Designing a nanobody against isopentenyl phosphate kinase

Target, isopentenyl phosphate kinase from Methanocorpusculaceae: MSELVIIKLGGSIVTKKSEDGVVDSAKITLLAEQIAPFAGKFPLIIVHGAGSCGHPEAKAYDIPGGVTKENAAGIYVTHTAVSTLNRSVVASLRKAGMEAVSLHPFGCCLAENGRLVSAGVSQIKEMLALGIIPVLHGDVVMDTKRGACIISGDQIVPYLAVKLGAERVGIATDVGGVLENGEIVSEINRKNVGEIDLGGSSSTDITGGMRGKINELLLLADEGVDSHIFAANRVGDFLAGHNYGGTLVKK

Starting nanobody binder, numbered sequentially along its chain: QVQLQESGGGLVQAGGSLRLSCAASGSLNDDTYVGWYRQAPGKLRELVAAISGEGRTKYADSVKGRFTISRDNAKNTVYLQMNSLKAEDTAVYYCNANVWEDGDWYQYWGQGTQVTVSS

Folding the sequences together gives this model.
Amino acid sequence: MSELVIIKLGGSIVTKKSEDGVVDSAKITLLAEQIAPFAGKFPLIIVHGAGSCGHPEAKAYDIPGGVTKENAAGIYVTHTAVSTLNRSVVASLRKAGMEAVSLHPFGCCLAENGRLVSAGVSQIKEMLALGIIPVLHGDVVMDTKRGACIISGDQIVPYLAVKLGAERVGIATDVGGVLENGEIVSEINRKNVGEIDLGGSSSTDITGGMRGKINELLLLADEGVDSHIFAANRVGDFLAGHNYGGTLVKK
Amino acid sequence: QVQLQESGGGLVQAGGSLRLSCAASGSLNDDTYVGWYRQAPGKLRELVAAISGEGRTKYADSVKGRFTISRDNAKNTVYLQMNSLKAEDTAVYYCNANVWEDGDWYQYWGQGTQVTVSS
Repeated sequence: MSELVIIKLGGSIVTKKSEDGVVDSAKITLLAEQIAPFAGKFPLIIVHGAGSCGHPEAKAYDIPGGVTKENAAGIYVTHTAVSTLNRSVVASLRKAGMEAVSLHPFGCCLAENGRLVSAGVSQIKEMLALGIIPVLHGDVVMDTKRGACIISGDQIVPYLAVKLGAERVGIATDVGGVLENGEIVSEINRKNVGEIDLGGSSSTDITGGMRGKINELLLLADEGVDSHIFAANRVGDFLAGHNYGGTLVKK
Repeated sequence: QVQLQESGGGLVQAGGSLRLSCAASGSLNDDTYVGWYRQAPGKLRELVAAISGEGRTKYADSVKGRFTISRDNAKNTVYLQMNSLKAEDTAVYYCNANVWEDGDWYQYWGQGTQVTVSS
């Protein structure tokens, strides 16, 4: 899909840090106002994190440990919590004039051992063809080996970027980019990633943490898709193709 | 960020026992779920056992009654006691953690430890 842009809104942006499960309507509104001028200029997908929504529900039913008939009721409860957040996000985007529509990963994705193996790619293509902005989110997803699992936006974004051929991927965060000793790293690539001190060990933990996230974005860069990490208030600059002050992850 | 290191694998006769350990670099708390997975050659990785932050456990049918998962939060370690081992238990065993961090669930995997059960 040429010109496709995917934006991830971090979970800590869409919910308040100080109040569990509380939508941060003010931040979402500001983001929506910055995104709205670009609606209709190119195909756009928005993925948001779940923030603190769904955490108590998932824990109460032990969803992260795997799902059997004993805890299957937790699927509804967890999905409902994150869908409620998604409805609020979509409402704010629509109030700003965008044709944003919910697309819940529970209903269109399948995983195996916590990794996506399919998503609603055909449905997304049809939505994009009509000028609809699909709004996905972190969600509970059925899993062929675990019964169900929780899939974060950090996994959804790279998956869709590869399957749909995204032009650019933007990751809006609370911070200005990837930090090394308190300073933003302007570019990460295969040549320099081993030399970046993320404030810790030179560990080979490539499955999680900040180093793991960078490794996933480098794999995405190998597929020809650059990723951009920036402070949430710079999303308009990113969309415009201007200097956004953050971190570029490329091949 | 959480790093996981498995140990305790090795060669054992059928009917024997092994205890696997999964040491975590971060604190294991009420929000941390740890599971053991295994992968035999040519097969997909499968869940063997899982334990919640509060100690609730789950087991694959193939290991119920033979394997026991436990956790020691003071040592940041999860154990898999494997008794009455069978040849079909031969696999690489991986530790997996699902950790609630900064508003999201993240998965972490260890590098794996080989278990080989000889007849």

Every structure and binding effect here is predicted by computer rather than measured.

Trial 1. Problem: The binder's Trp100, in CDR3, rests against target Gly51, Ser52 and His55. Verdict on Trp100Tyr? Solution: Predicted neutral, so the start remains the running best. Tyrosine keeps the His55 contact and hydrogen-bonds to the Gly51 backbone, while binder Tyr106 loses its bond to target Lys213. The gains and losses may cancel.

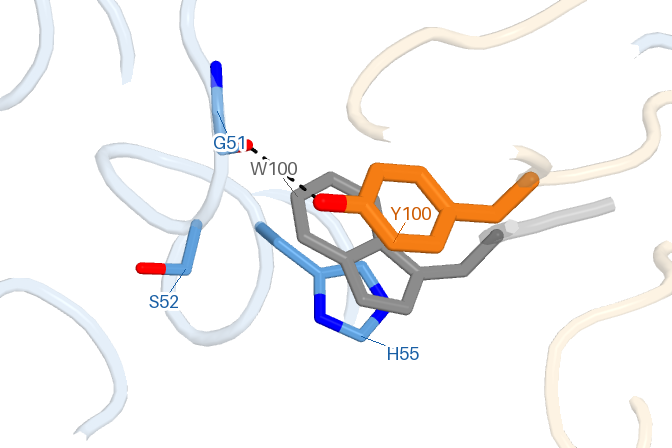
Trp100Tyr beside target Gly51, Ser52 and His55, with the old side chain gray, the new orange and target residues blue. Throughout, dashed lines are the polar contacts of just the one model drawn; the text goes by what most predictions agree on, which may be fewer bonds.

Trial 2. Problem: Binder Asp102 grazes target Ser12, Gly103 bonds backbone to backbone with target Gly51, and Tyr106 hydrogen-bonds to target Asp154 and Lys213. Is Asp102Gly + Gly103Ala + Tyr106Arg bad news for binding? Solution: Yes, predicted binding suffers. No reliable bound structure emerges, so contacts cannot explain why.

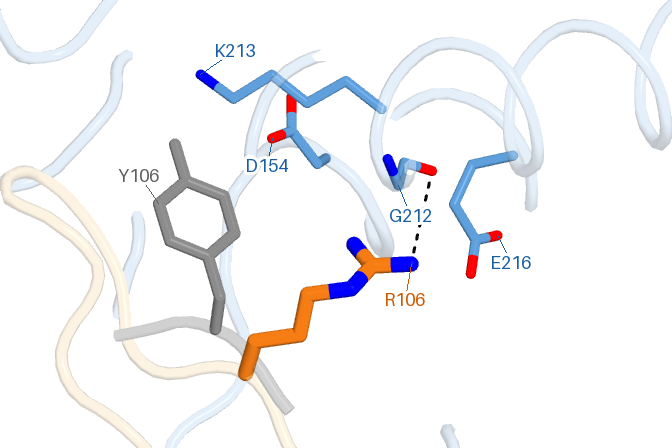
Tyr106Arg with target Asp154, Lys213 and Glu216.

Trial 3. Problem: Binder Ser27 and Glu101 make no lasting contact, and Asn98 lies against target Pro64. Does Ser27Lys + Asn98Val + Glu101Phe bind more tightly than the running best? Solution: Yes, it is predicted to, and becomes the running best. Lys27 bonds backbone to backbone with target Thr204, Val98 keeps the proline contact, and Phe101 settles against target Thr207, Gly209 and Lys213. Binder Val2 and Val99 also reach Thr207. Engaging this stretch of the target probably helps, though no swap is tested alone.

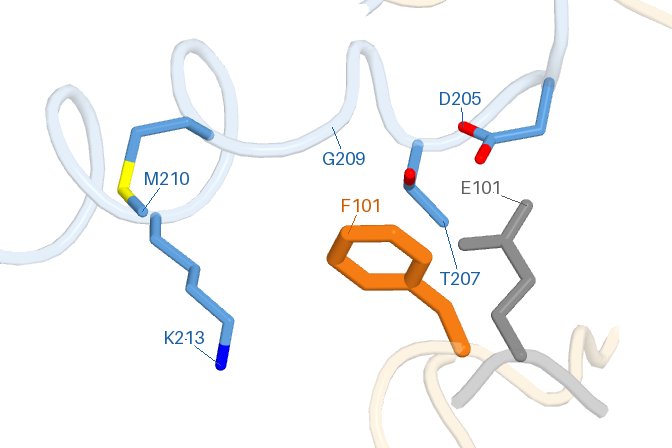
Glu101Phe with target Thr207, Gly209 and Lys213.

Trial 4. Problem: Binder Asn29 has no steady partner, and Lys58 bonds to the target's Gly66 backbone. Binder Asp104 forms a salt bridge with target Lys8, touching Ser152 near the target's negative Asp154. Verdict on Asn29Lys + Lys58Asn + Asp104Glu? Solution: Predicted beneficial, and all three carry forward. Lys29 and Asn58 only brush the target. Glu104 keeps the bridge, reaches target Gly49 and bonds to the target's Gly153 backbone. Its extra length may suit this site, though the credit could be shared.

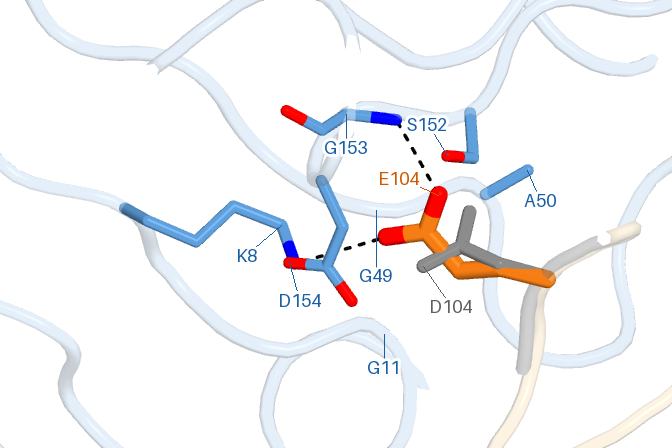
Asp104Glu with target Lys8, Gly49, Gly153 and Asp154.

Trial 5. Problem: Binder Val99 touches target Ile206 and Thr207, Tyr108 also meets that threonine, and Glu104 pairs with target Lys8 near Asp154. Does Val99Tyr + Glu104Gln + Tyr108Asn hold the target more tightly? Solution: Yes, modelled binding is tighter, making this the running best. Tyr99 stays against Thr207, while Asn108 loses steady contact. Gln104 trades the salt bridge for hydrogen bonds to target Asp154. Relief of charge repulsion is a tempting explanation, but simultaneous swaps cannot establish it.

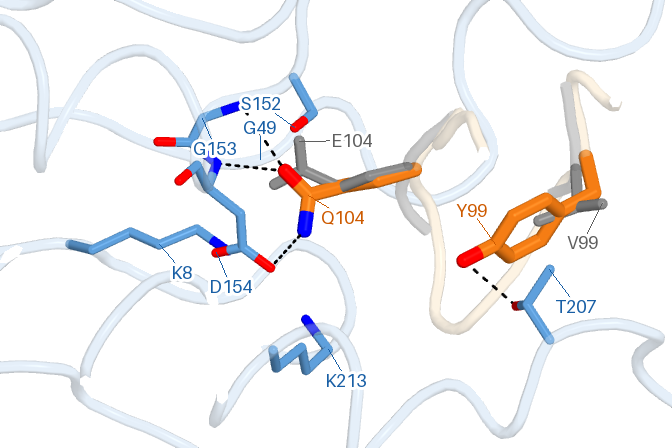
Glu104Gln and Val99Tyr with target Lys8, Asp154 and Thr207.

Trial 6. Problem: Binder Lys27 now grazes target Ile206, Lys29 forms a salt bridge with target Asp205, and Phe101 lies against target Asp205, Gly209 and Lys213. Frankly, is Lys27Ser + Lys29Asp + Phe101Asp bad news? Solution: Yes, computed binding weakens. Ser27 and Asp29 have no steady partners, and Asp101 replaces the ring's packing with a bond to the Gly209 backbone. Added negative charge probably sits poorly near the acidic Asp205.

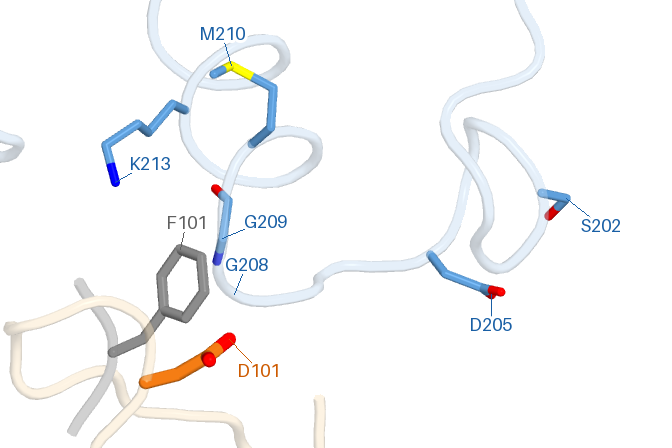
Phe101Asp with target Asp205, Gly209 and Lys213.

Trial 7. Problem: Binder Leu28 has no lasting target contact, Asn58 skims target Gly65, and Tyr99 leans on target Thr207. Verdict on Leu28Ile + Asn58Val + Tyr99Trp? Solution: Strongly detrimental, by prediction. Ile28 still lacks a partner, Val58 skims target Glu70, and Trp99 only grazes target Gly208. Binder Asp31 also loses its packing against target His55. These modest changes do not readily explain so large a drop.

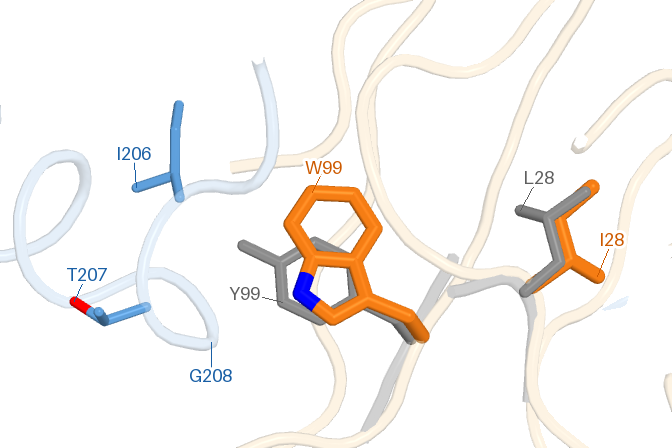
Tyr99Trp and Leu28Ile with target Ile206, Thr207 and Gly208.

Trial 8. Problem: Binder Gly26 and Asn58 lightly touch target Ile206 and Gly65, respectively. Binder Asp31 hydrogen-bonds to target His55 and nestles against it and Lys59. Is Gly26Ser + Asp31Ile + Asn58Ser bad news for binding? Solution: Yes, predicted binding suffers badly, and the binder cannot be placed with confidence. Isoleucine's side chain cannot hydrogen-bond to histidine, which is one possible cause.

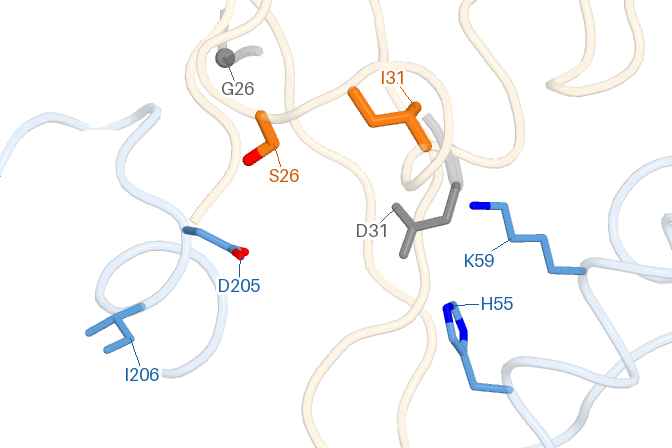
Asp31Ile and Gly26Ser with target His55, Lys59 and Ile206.

Trial 9. Problem: Binder Gln104 touches target Ser152 and hydrogen-bonds to target Gly153 and Asp154. Does Gln104Glu bind more tightly than the running best? Solution: Yes, tighter binding is predicted, and the swap is kept. Glutamate regains the salt bridge to target Lys8 and the contact with target Gly49, apparently outweighing repulsion from Asp154. This lone reversal suggests that the gain in trial 5 comes from Val99Tyr, Tyr108Asn or both, despite the glutamine.

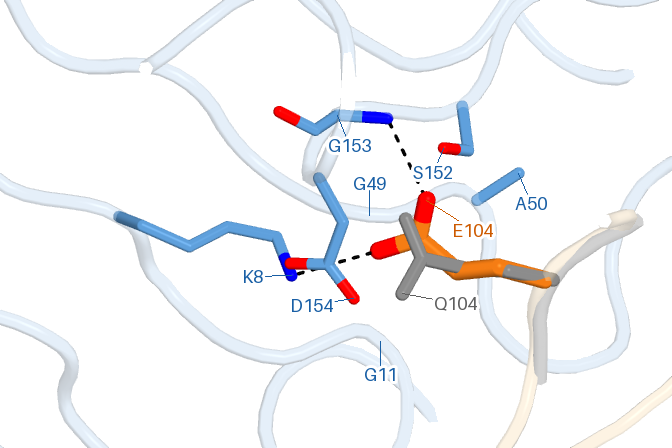
Gln104Glu with target Lys8, Gly49, Gly153 and Asp154.

Trial 10. Problem: In the running best, binder Tyr99 only brushes target Gly208 and Gly209. Verdict on Tyr99Asn? Solution: Predicted detrimental. Asn99 rests against target Thr207, so the contacts do not account for the loss. Tyrosine may help shape the binder's loop.

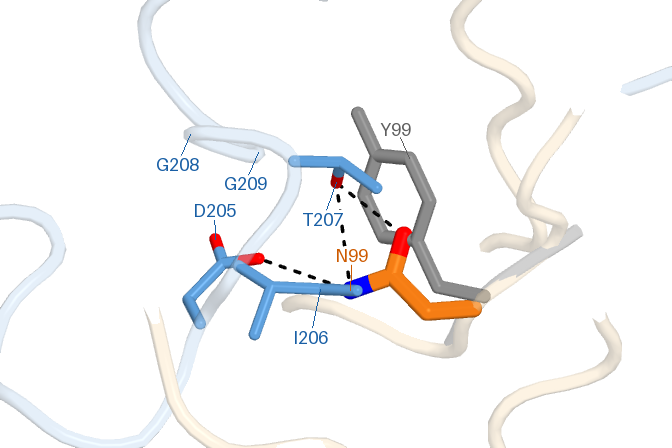
Tyr99Asn with target Thr207, Gly208 and Gly209.

Trial 11. Problem: Binder Asp31 engages target His55 and Lys59, and Tyr99 skims target Gly208 and Gly209. Binder Gln107 hydrogen-bonds to target Arg146 and the backbones of target Asn113 and Gly114. Is Asp31Ser + Tyr99Asp + Gln107Asn bad news? Solution: Yes, expected binding falls sharply, with no dependable structure to inspect. The shorter side chains may fall short of their partners.

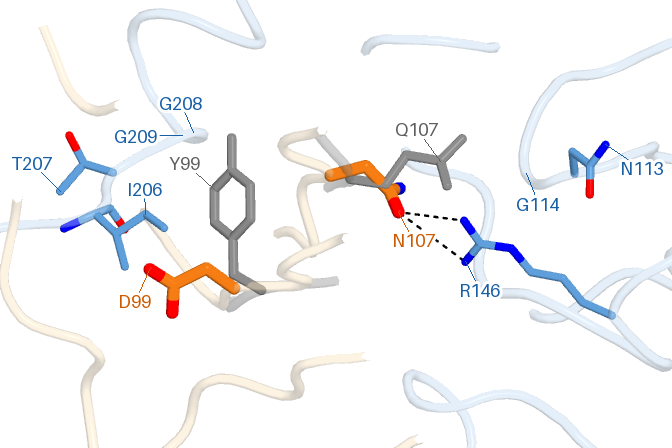
Gln107Asn and Tyr99Asp with target Asn113, Gly114, Arg146 and Gly208.

Trial 12. Problem: Binder Lys27 grazes target Thr204 through Ile206, Asn96 hydrogen-bonds to target Arg146, and Glu104 bridges to target Lys8. Does Lys27Arg + Asn96Tyr + Glu104Ser grip more tightly than the running best? Solution: No, modelled binding is far weaker. Arg27 meets target Asp205, and Tyr96 lies against Arg146 while bonding to the target's Gly65 backbone. Ser104, however, hardly reaches the target, and binder Gly103 loses its bond to target Gly51. Losing glutamate's charge and reach plausibly contributes.

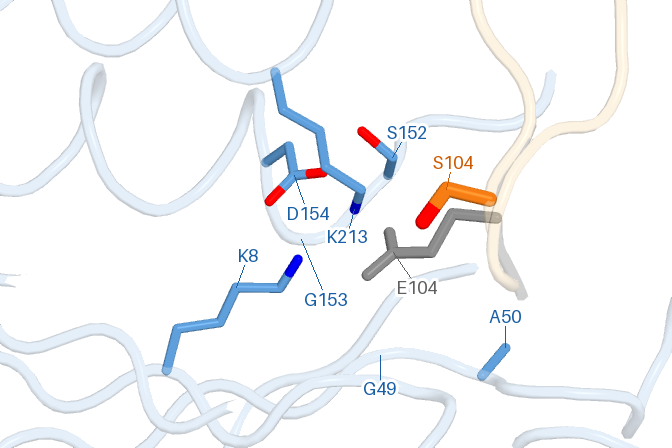
Glu104Ser with target Lys8, Ser152 and Asp154.

Trial 13. Problem: Binder Asn96 bonds to target Arg146, Trp105 sits among target His55, Ala58, Pro64 and Ile150, and Tyr106 bonds to target Asp154 and Lys213. Is Asn96Gln + Trp105Ser + Tyr106His bad news for binding? Solution: Yes, the predicted loss is large. Gln96 keeps its bond, but His106 loses the one to Lys213. Ser105 retains only Ile150 of its packing partners, adding a backbone bond to target Ser152, and binder Gln107 loses bonds to target Asn113 and Arg146. Removing the large ring from a mostly nonpolar patch is a likely cost.

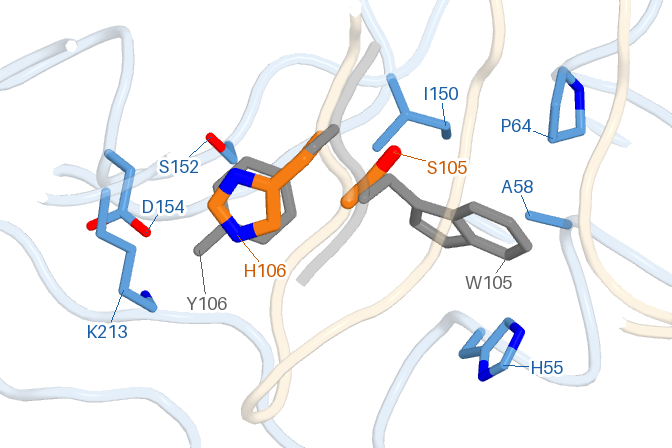
Trp105Ser and Tyr106His with target His55, Pro64, Ile150 and Lys213.

Trial 14. Problem: Binder Val98 touches target Pro64, Phe101 covers target Gly209, Met210 and Lys213, and Gly103 bonds to the target's Gly51 backbone. Verdict on Val98Gln + Phe101Asn + Gly103Phe? Solution: Predicted severely detrimental. Gln98 adds contact with target Arg146, but Asn101 finds no steady partner. Phe103 spreads over target Gly11, Ser12, Lys17, Gly51 and Ser52 yet loses the backbone bond, and binder Glu104 loses its bond to target Gly153. The new bulk may displace the loop, compounding the loss of Phe101.

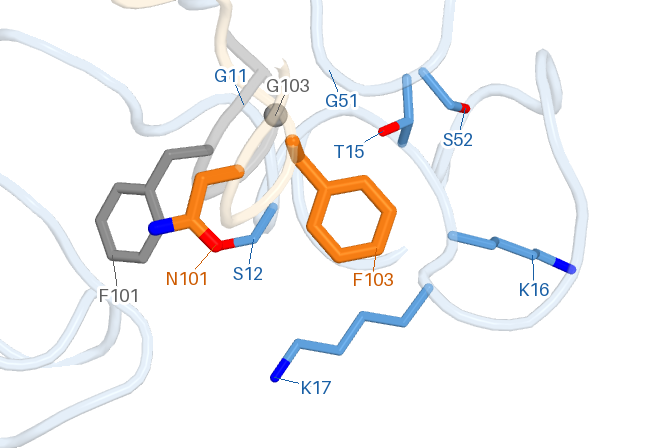
Gly103Phe and Phe101Asn with target Gly11, Ser12, Lys17 and Gly51.

The best design overall comes from trial 9 and is predicted to bind far better than the start. It carries Ser27Lys + Asn29Lys + Lys58Asn + Asn98Val + Val99Tyr + Glu101Phe + Asp104Glu + Tyr108Asn.

Final sequence: QVQLQESGGGLVQAGGSLRLSCAASGKLKDDTYVGWYRQAPGKLRELVAAISGEGRTNYADSVKGRFTISRDNAKNTVYLQMNSLKAEDTAVYYCNAVYWFDGEWYQNWGQGTQVTVSS

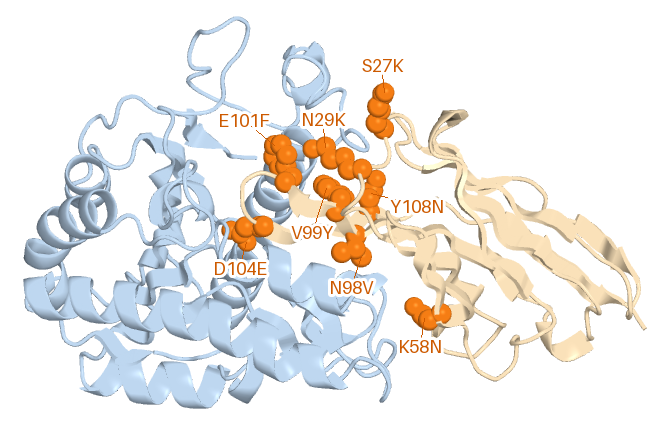
The final complex, with the target pale blue, the binder pale orange and side chains that differ from the start as orange spheres.

The predictions favor a binder anchored by CDR3. Single swaps support glutamate over glutamine at 104, facing target Lys8, and tyrosine over asparagine at 99, while 100 accepts tryptophan or tyrosine. Grouped swaps suggest phenylalanine at 101 against target Gly209 and Lys213, glycine at 103 beside target Gly51, tryptophan at 105 against target Pro64 and Ile150, and tyrosine at 106 bonding to target Asp154 and Lys213.

Around that core, the favored design keeps polar partners: Asp31 for target His55, Tyr33 and Arg56 for target Asp62, and Gln107 for target Arg146. Designs that shrink the anchoring side chains, add bulk at 103 or place acids near target Asp205 are predicted to bind less well, though each of those changes comes alongside other swaps.